Scientist: The target is a DUF3168 domain-containing protein from Hyphomicrobiales: MPTETNIEVRLKKELKDAALGWSIAWPNQPYSGSKPYLVAQIVRIDRRDDTHDGTLTISQGRMIVTVVSEKGKSTRTSNTMADQVAAVFPHGKRMTVTGGEIVIMKPPLIQDGFPQDADWRTPVIIDYQAS

The starting design is an 87-residue minibinder: SELREFLQAVKAEYEAAKEKGDDEALKDVIWELILGFGDRDSSELQALMSELYKTAEGTLDRLSSSELISLADNFIEQVENILEANQ

Structure prediction before any mutation:
């Protein structure tokens, strides 16, 4: 069973290693580059035993990858970026991680973009399980 | 703790990468430190990973094997010290 830190790191590294050509603003760094860029965060949902005898522990969560683009500009580039992110994590993708495996549980959900300050934000929701 | 267990896994990967002379695996170790410790509720870890990130973002692909090892040794030791001090 992977630790939550191993799961988080493995998911973020998969995004980094995809080399989509877009900058990723990592959590503890002021991002000084230009828009558009990506932000990744993990939202943990549940940790449970998924067998009657308790021999299989499952961690369930989401990675939310947000495309951050210019407010008031065409959404074509941000929609292309969202499609590229979704393509990295197709339903059924399996990723080896220390202590187990991560599986993408659904097709990624590209949510409607929304304004925030000077930004246009388009979230991509990537549902995973690890065991 | 979970962070101590994570660090031990990273150190095992690091020792294997050093033995193989695998520069790509050494770079992976550097990124695992950043990604694993950079988003923690610890100003010391945040500041330390910010320093490592600046090196990785700009120059990591241009470092020699010995420079990658020196960088990893230094930052792994500092992470260990921070985790020990916060027991």
């Amino acid at each position: 069973m992977p630790t939550e830190t191993n799961i988080e790191v493995r998911l973020k590294k998969e995004l980094k290693d995809a080399a989509l050509g877009w900058s990723i603003a990592w959590p503890n760094q002021p991002y000084s580059g230009s828009k558009p860029y990506l932000v990744a965060q993990i939202v943990r949902i549940d940790r449970r035993d998924d067998t009657h005898d308790g021999t299989l522990t499952i961690s369930q969560g989401r990675m939310i990858v947000t495309v951050v683009s210019e407010k008031g500009k065409s959404t074509r580039t941000s929609n292309t970026m969202a499609d590229q992110v979704a393509a990295v994590f197709p339903h059924g993708k399996r990723m080896t991680v220390t202590g187990g495996e991560i599986v993408i549980m659904k097709p990624p959900l590209i949510q409607d973009g929304f304004p925030q300050d000077a930004d246009w934000r388009t979230p991509v929701i990537i549902d995973y399980q690890a065991s | 703790s979970e962070l101590r267990e994570f660090l031990q896994a990273v150190k095992a990967e690091y020792e294997a990468a050093k033995e193989k002379g695998d520069d790509e695996a050494l770079k992976d170790v550097i990124w695992e430190l950043i990604l694993g410790f950079g988003d923690r509720d610890s100003s010391e870890l945040q500041a330390l990973m910010s320093e490592l990130y600046k090196t990785a973002e700009g120059t990591l692909d241009r470092l020699s094997s010995s420079e990658l090892i020196s960088l990893a040794d230094n930052f792994i030791e500092q992470v260990e010290n921070i985790l020990e001090a916060n027991q």

Where do they meet?

Colleague: The binder covers a target helix, including T5, V9, K12, K13 and K16, and a target loop around W26 to Q29. All structures and binding outcomes here are computed, not measured.

Scientist: The first candidate mutates the binder with S50->A. That helix 3 serine hydrogen-bonds to target Q29. What happens?

Colleague: Predicted binding is about the same, so the starting design remains the incumbent, our best so far. Alanine has a backbone hydrogen bond with target Q29, suggesting the hydroxyl is dispensable.

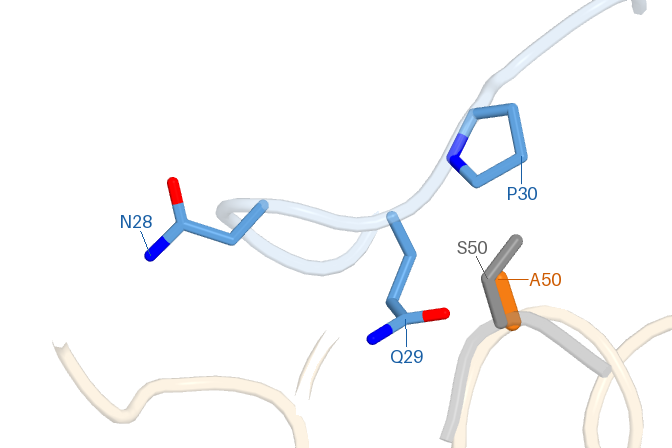
Binder S50->A beside target N28, Q29 and P30, with the old side chain gray, the new one orange and target residues blue. In every panel, a dashed line is a polar contact in that particular model; the description keeps to bonds found in a majority of the models.

Scientist: What about L35->M with D39->E? The helix 2 leucine rests against target V9, K12, K13 and W26. The loop aspartate touches target P27 and forms a salt bridge with K12, near the like-charged E8.

Colleague: The pair underperforms in silico and is dropped. No reliable bound arrangement emerges, so contacts cannot explain why.

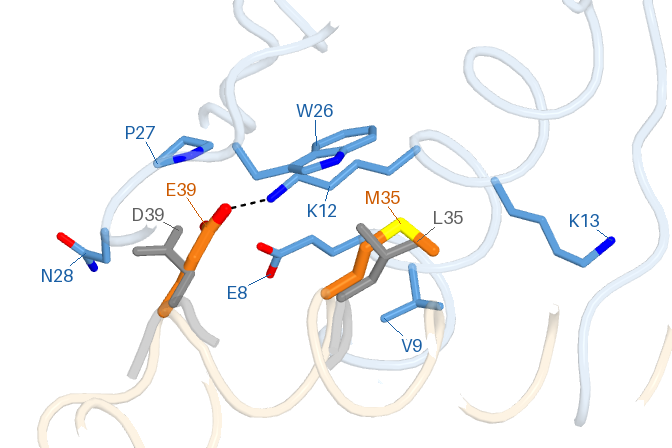
Binder L35->M and D39->E near target V9, K12, W26 and P27.

Scientist: And L35->F alone, replacing that same leucine?

Colleague: It is predicted to bind far better and becomes the incumbent. Phenylalanine keeps leucine's partners and reaches target K16. Binder K54 also meets target P30, though binder D39 loses its salt bridge. The broad ring probably fills more of the surface formed by valine, tryptophan and the lysines' hydrocarbon stems.

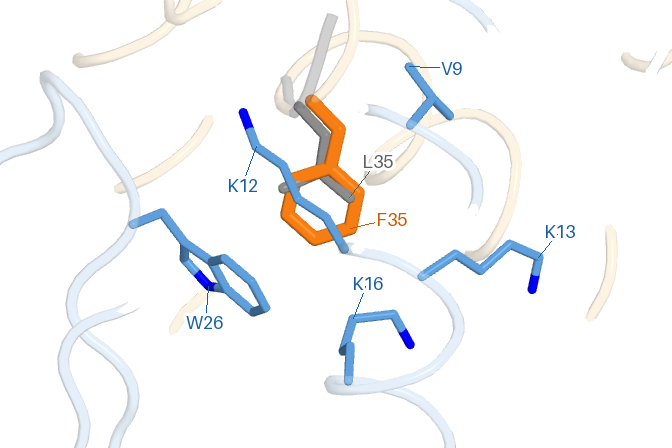
Binder L35->F among target V9, K12, K13, K16 and W26.

Scientist: Next is D23->P with R40->Q. The aspartate has no lasting target contact, while the arginine hydrogen-bonds to target T5 and pairs with E8.

Colleague: Expected binding is essentially unchanged, and neither is kept. Proline stays off the interface, and glutamine only grazes target T5. The lost salt bridge may be worth little, as is common for charges exposed to water.

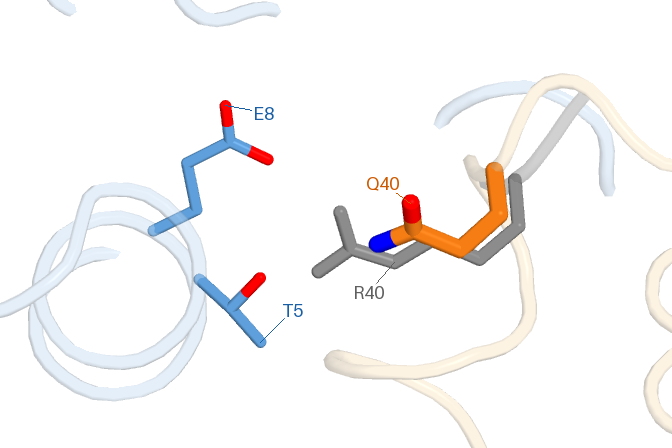
Binder R40->Q beside target T5 and E8.

Scientist: How does G36->A fare? This helix 2 glycine just brushes target T5 and V9.

Colleague: It outperforms the incumbent in silico and is carried forward. Alanine touches those residues just as lightly, but binder F35 gains a backbone hydrogen bond with target K12. Alanine favors helices more than glycine does, so it may steady this segment.

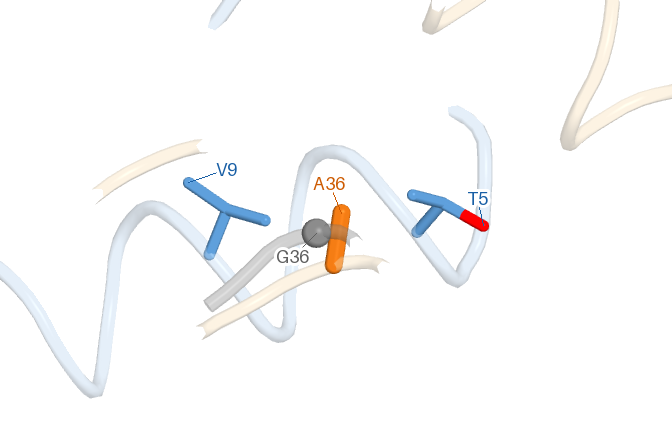
Binder G36->A facing target T5 and V9.

Scientist: Now F6->W with S50->V. The helix 1 phenylalanine lies against target T5 and V9, and the serine bonds to target Q29 and touches P30.

Colleague: That candidate is expected to be a much weaker binder. Tryptophan loses target V9, while valine keeps P30 but loses the Q29 bonds. The larger ring may fit poorly, or the branched valine may disturb its helix; the effects cannot be separated.

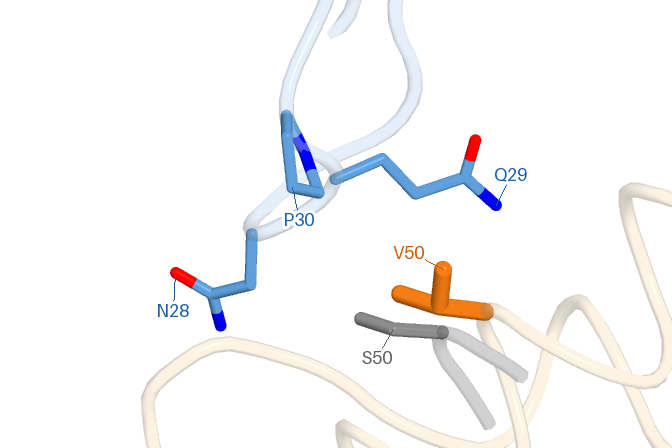
Binder S50->V beside target N28, Q29 and P30.

Scientist: What of F35->I with S50->D? The ring spans the target patch from V9 to K16 and W26, and the serine again meets target Q29 and P30.

Colleague: Together they are predicted to bind far worse. Isoleucine loses target K16 and the K12 backbone bond, and aspartate merely skims P27. Reduced packing and the cost of stripping water from a new charge are both plausible causes.

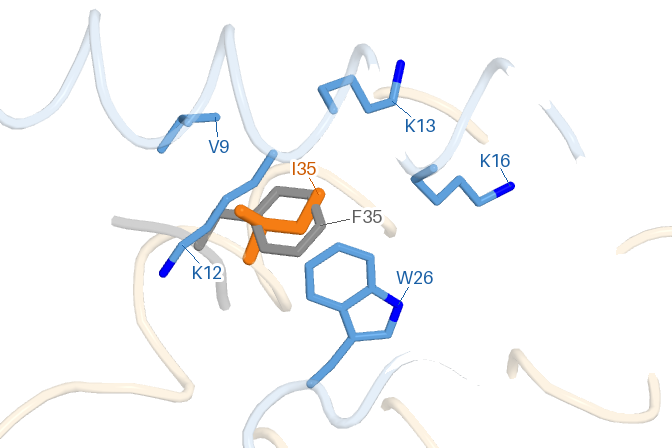
Binder F35->I among target V9, K12, K13, K16 and W26.

Scientist: Another candidate combines D39->N and E57->K. The aspartate leans on target P27, and the glutamate has no regular target partner.

Colleague: It underperforms badly in silico, without a dependable placement on the target. Both mutations make the binder more positive, which might suit this lysine-rich site poorly, but that is conjecture.

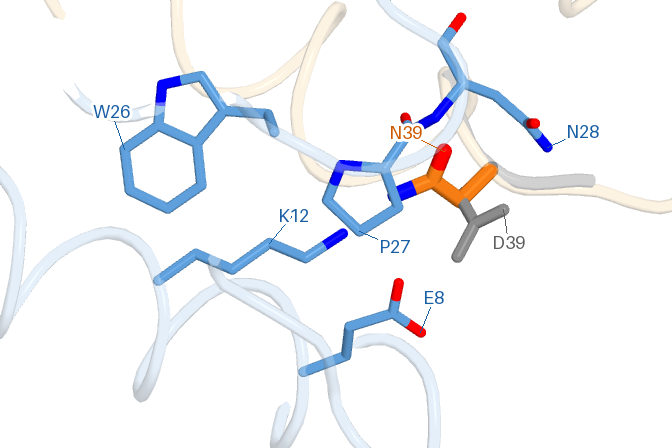
Binder D39->N, overlaid on the earlier design's pose, near target E8, K12 and P27.

Scientist: And K54->R, where the lysine lies against target P30?

Colleague: Predicted binding holds level, so lysine stays. Arginine hardly reaches target P30, while binder F6 picks up target N6. Nothing suggests a preference between these long, positive side chains.

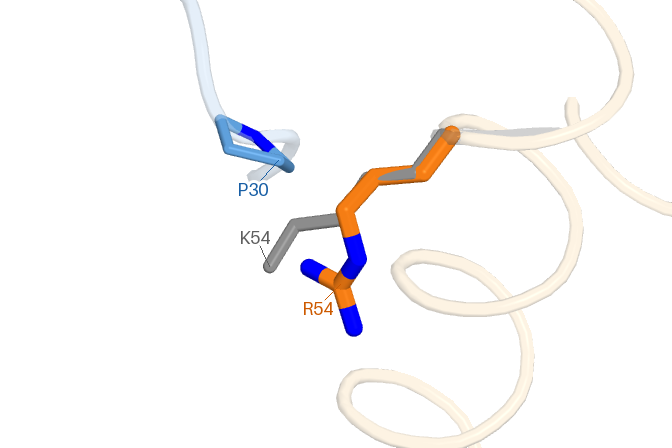
Binder K54->R beside target P30.

Scientist: Consider A9->Q with S50->A. The helix 1 alanine makes no persistent target contact, and the serine still engages target Q29 and P30.

Colleague: This is expected to be a stronger binder, and both mutations enter the incumbent. Glutamine hydrogen-bonds to target N6 and T98, also resting against T98. Binder A50 retains the backbone bond with target Q29 and the P30 contact. Since S50->A alone is neutral in the starting design, glutamine's polar reach is the likelier cause.

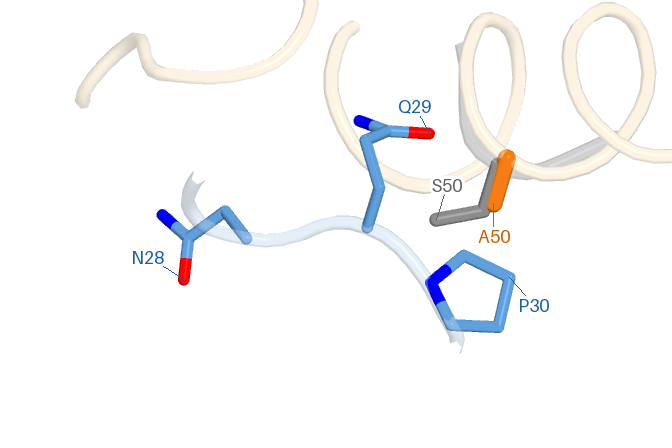
Binder S50->A near target N28, Q29 and P30.

Scientist: Then Y53->L with I69->V? The tyrosine contacts target W26, Q29 and P30, whereas the helix 4 isoleucine has no stable target contact.

Colleague: The pair is predicted to bind better and is kept. Leucine holds target W26 and Q29, valine stays off the interface, and binder R40 and Q46 gain backbone bonds with target N28 and Q29, respectively. A smaller side chain may let that loop settle closer, though binder V69 could contribute indirectly.

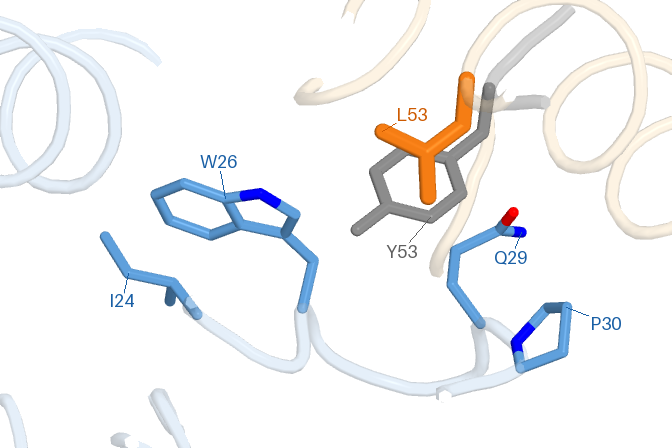
Binder Y53->L beside target I24, W26, Q29 and P30.

Scientist: What happens with E2->D and F35->D? The glutamate touches target T3 and hydrogen-bonds to T5 and the backbone of E4 and T5. The phenylalanine covers the patch around target V9 and W26.

Colleague: In silico it underperforms by a wide margin, and no trustworthy complex emerges. A short, charged group probably suits the nonpolar patch poorly, and aspartate at binder position 2 may fall short of the target backbone.

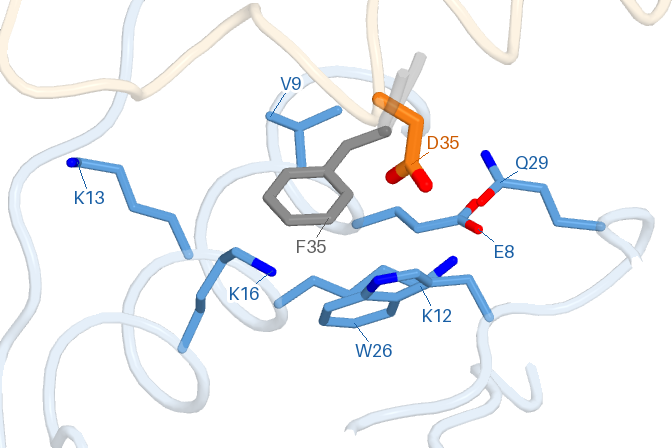
Binder F35->D near target V9, K12, K13, K16 and W26.

Scientist: How about W31->I with A50->Y? The tryptophan lies along target K16, and the alanine sits against target Q29 and P30.

Colleague: A much weaker binder is expected, with its position on the target uncertain. Isoleucine may lose the lysine packing, or tyrosine may crowd the loop, but there are no contacts to settle it.

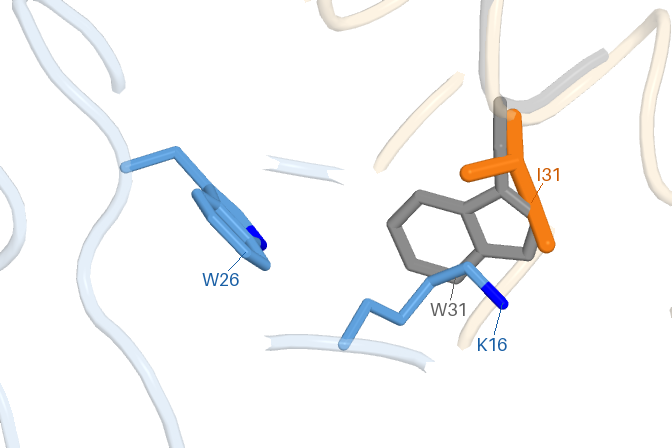
Binder W31->I, overlaid on the earlier design's pose, beside target K16 and W26.

Scientist: Take E2->I with F35->L. The glutamate bonds to the start of the target helix, and the ring reaches along it to K16.

Colleague: This candidate is predicted to bind far worse. Isoleucine only grazes target T3 and T5, without hydrogen bonds, and leucine gives up K16 and the K12 backbone bond. That fits the earlier advantage of phenylalanine over leucine, though losing the glutamate may also matter.

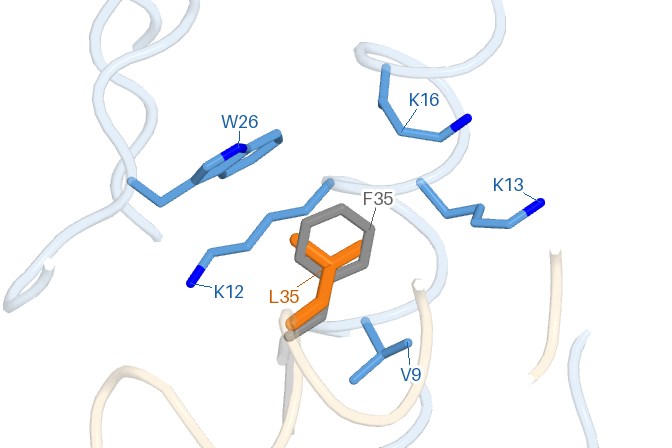
Binder F35->L among target V9, K12, K13, K16 and W26.

Scientist: And Q9->N with M49->Q? The original glutamine bonds to target N6 and T98, while the methionine lightly touches target Q29.

Colleague: It heavily underperforms the incumbent in silico. Neither new residue maintains a target contact, and binder F6 loses target N6. Asparagine is probably too short for glutamine's bonds, while a polar residue at 49 might unsettle the binder's own packing.

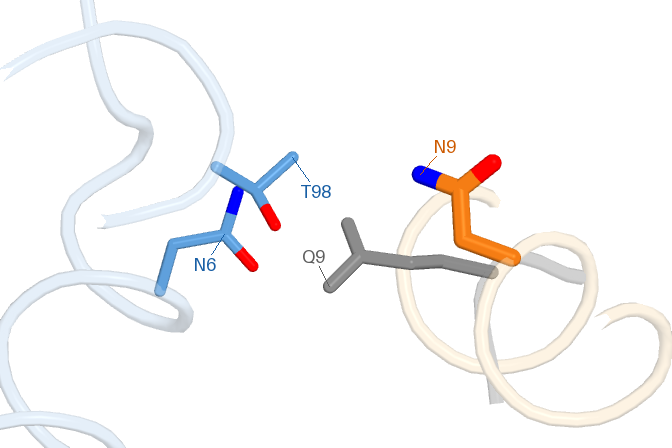
Binder Q9->N near target N6 and T98.

Scientist: What does D39->N do alone? The aspartate now rests on target P27 and N28.

Colleague: It is predicted to bind about as well, so the incumbent stands. Asparagine keeps both partners, suggesting the charge is unnecessary. This points toward E57->K, or the combination, in the earlier paired loss, although the surrounding design differs.

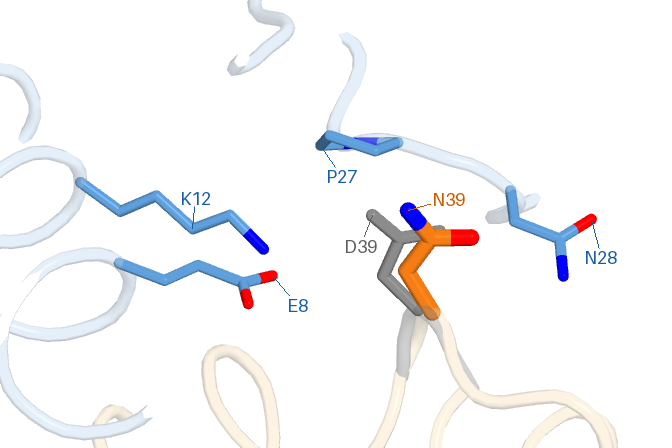
Binder D39->N beside target E8, K12, P27 and N28.

Scientist: What about F6->L with E32->M? The phenylalanine contacts target T5, N6 and V9, and the glutamate also presses against V9.

Colleague: The result is expected to be a far weaker binder. Leucine retains only target T5, methionine scarcely meets V9, and binder Q9 loses its bond to target T98. Both mutations thin the packing around target V9, which may loosen neighboring contacts.

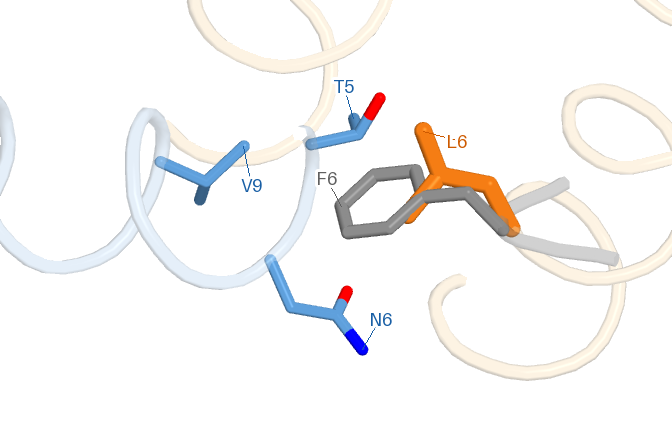
Binder F6->L facing target T5, N6 and V9.

Scientist: Which design comes out best overall?

Colleague: The incumbent carrying A9->Q, L35->F, G36->A, S50->A, Y53->L and I69->V has a confidently modelled interface and is predicted to bind far better than the start. Its sequence is: SELREFLQQVKAEYEAAKEKGDDEALKDVIWELIFAFGDRDSSELQALMAELLKTAEGTLDRLSSSELVSLADNFIEQVENILEANQ

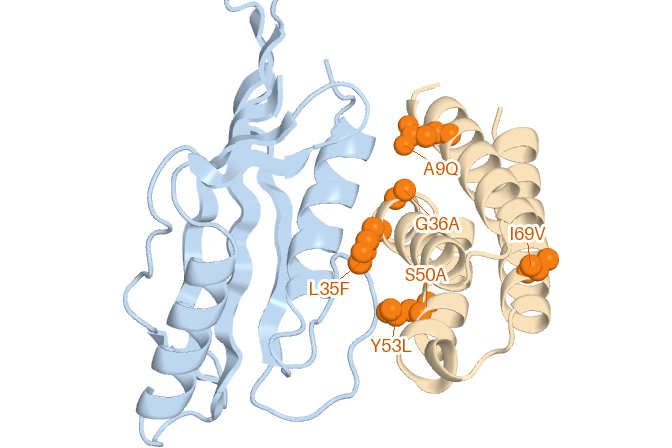
The final complex, with the target pale blue, the binder pale orange and side chains that differ from the start as orange spheres.

Scientist: So what does this target want from a binder?

Colleague: Most clearly, the predictions favor phenylalanine at binder position 35, covering target V9, W26 and the stems of K12, K13 and K16, with helix-supporting alanine at binder position 36. They also favor aromatic packing from binder F6 and W31, side chains long enough to hydrogen-bond at binder E2 and Q9, and a small residue at 50 with leucine at 53 against the target loop. Those preferences are less certain because they rest largely on paired mutations.

The charges on binder D39 and R40 appear to matter little. The predictions argue against giving up the ring at 35, shortening the polar side chains at 2 and 9, putting branched, bulky or charged groups at 50, or uncovering target V9.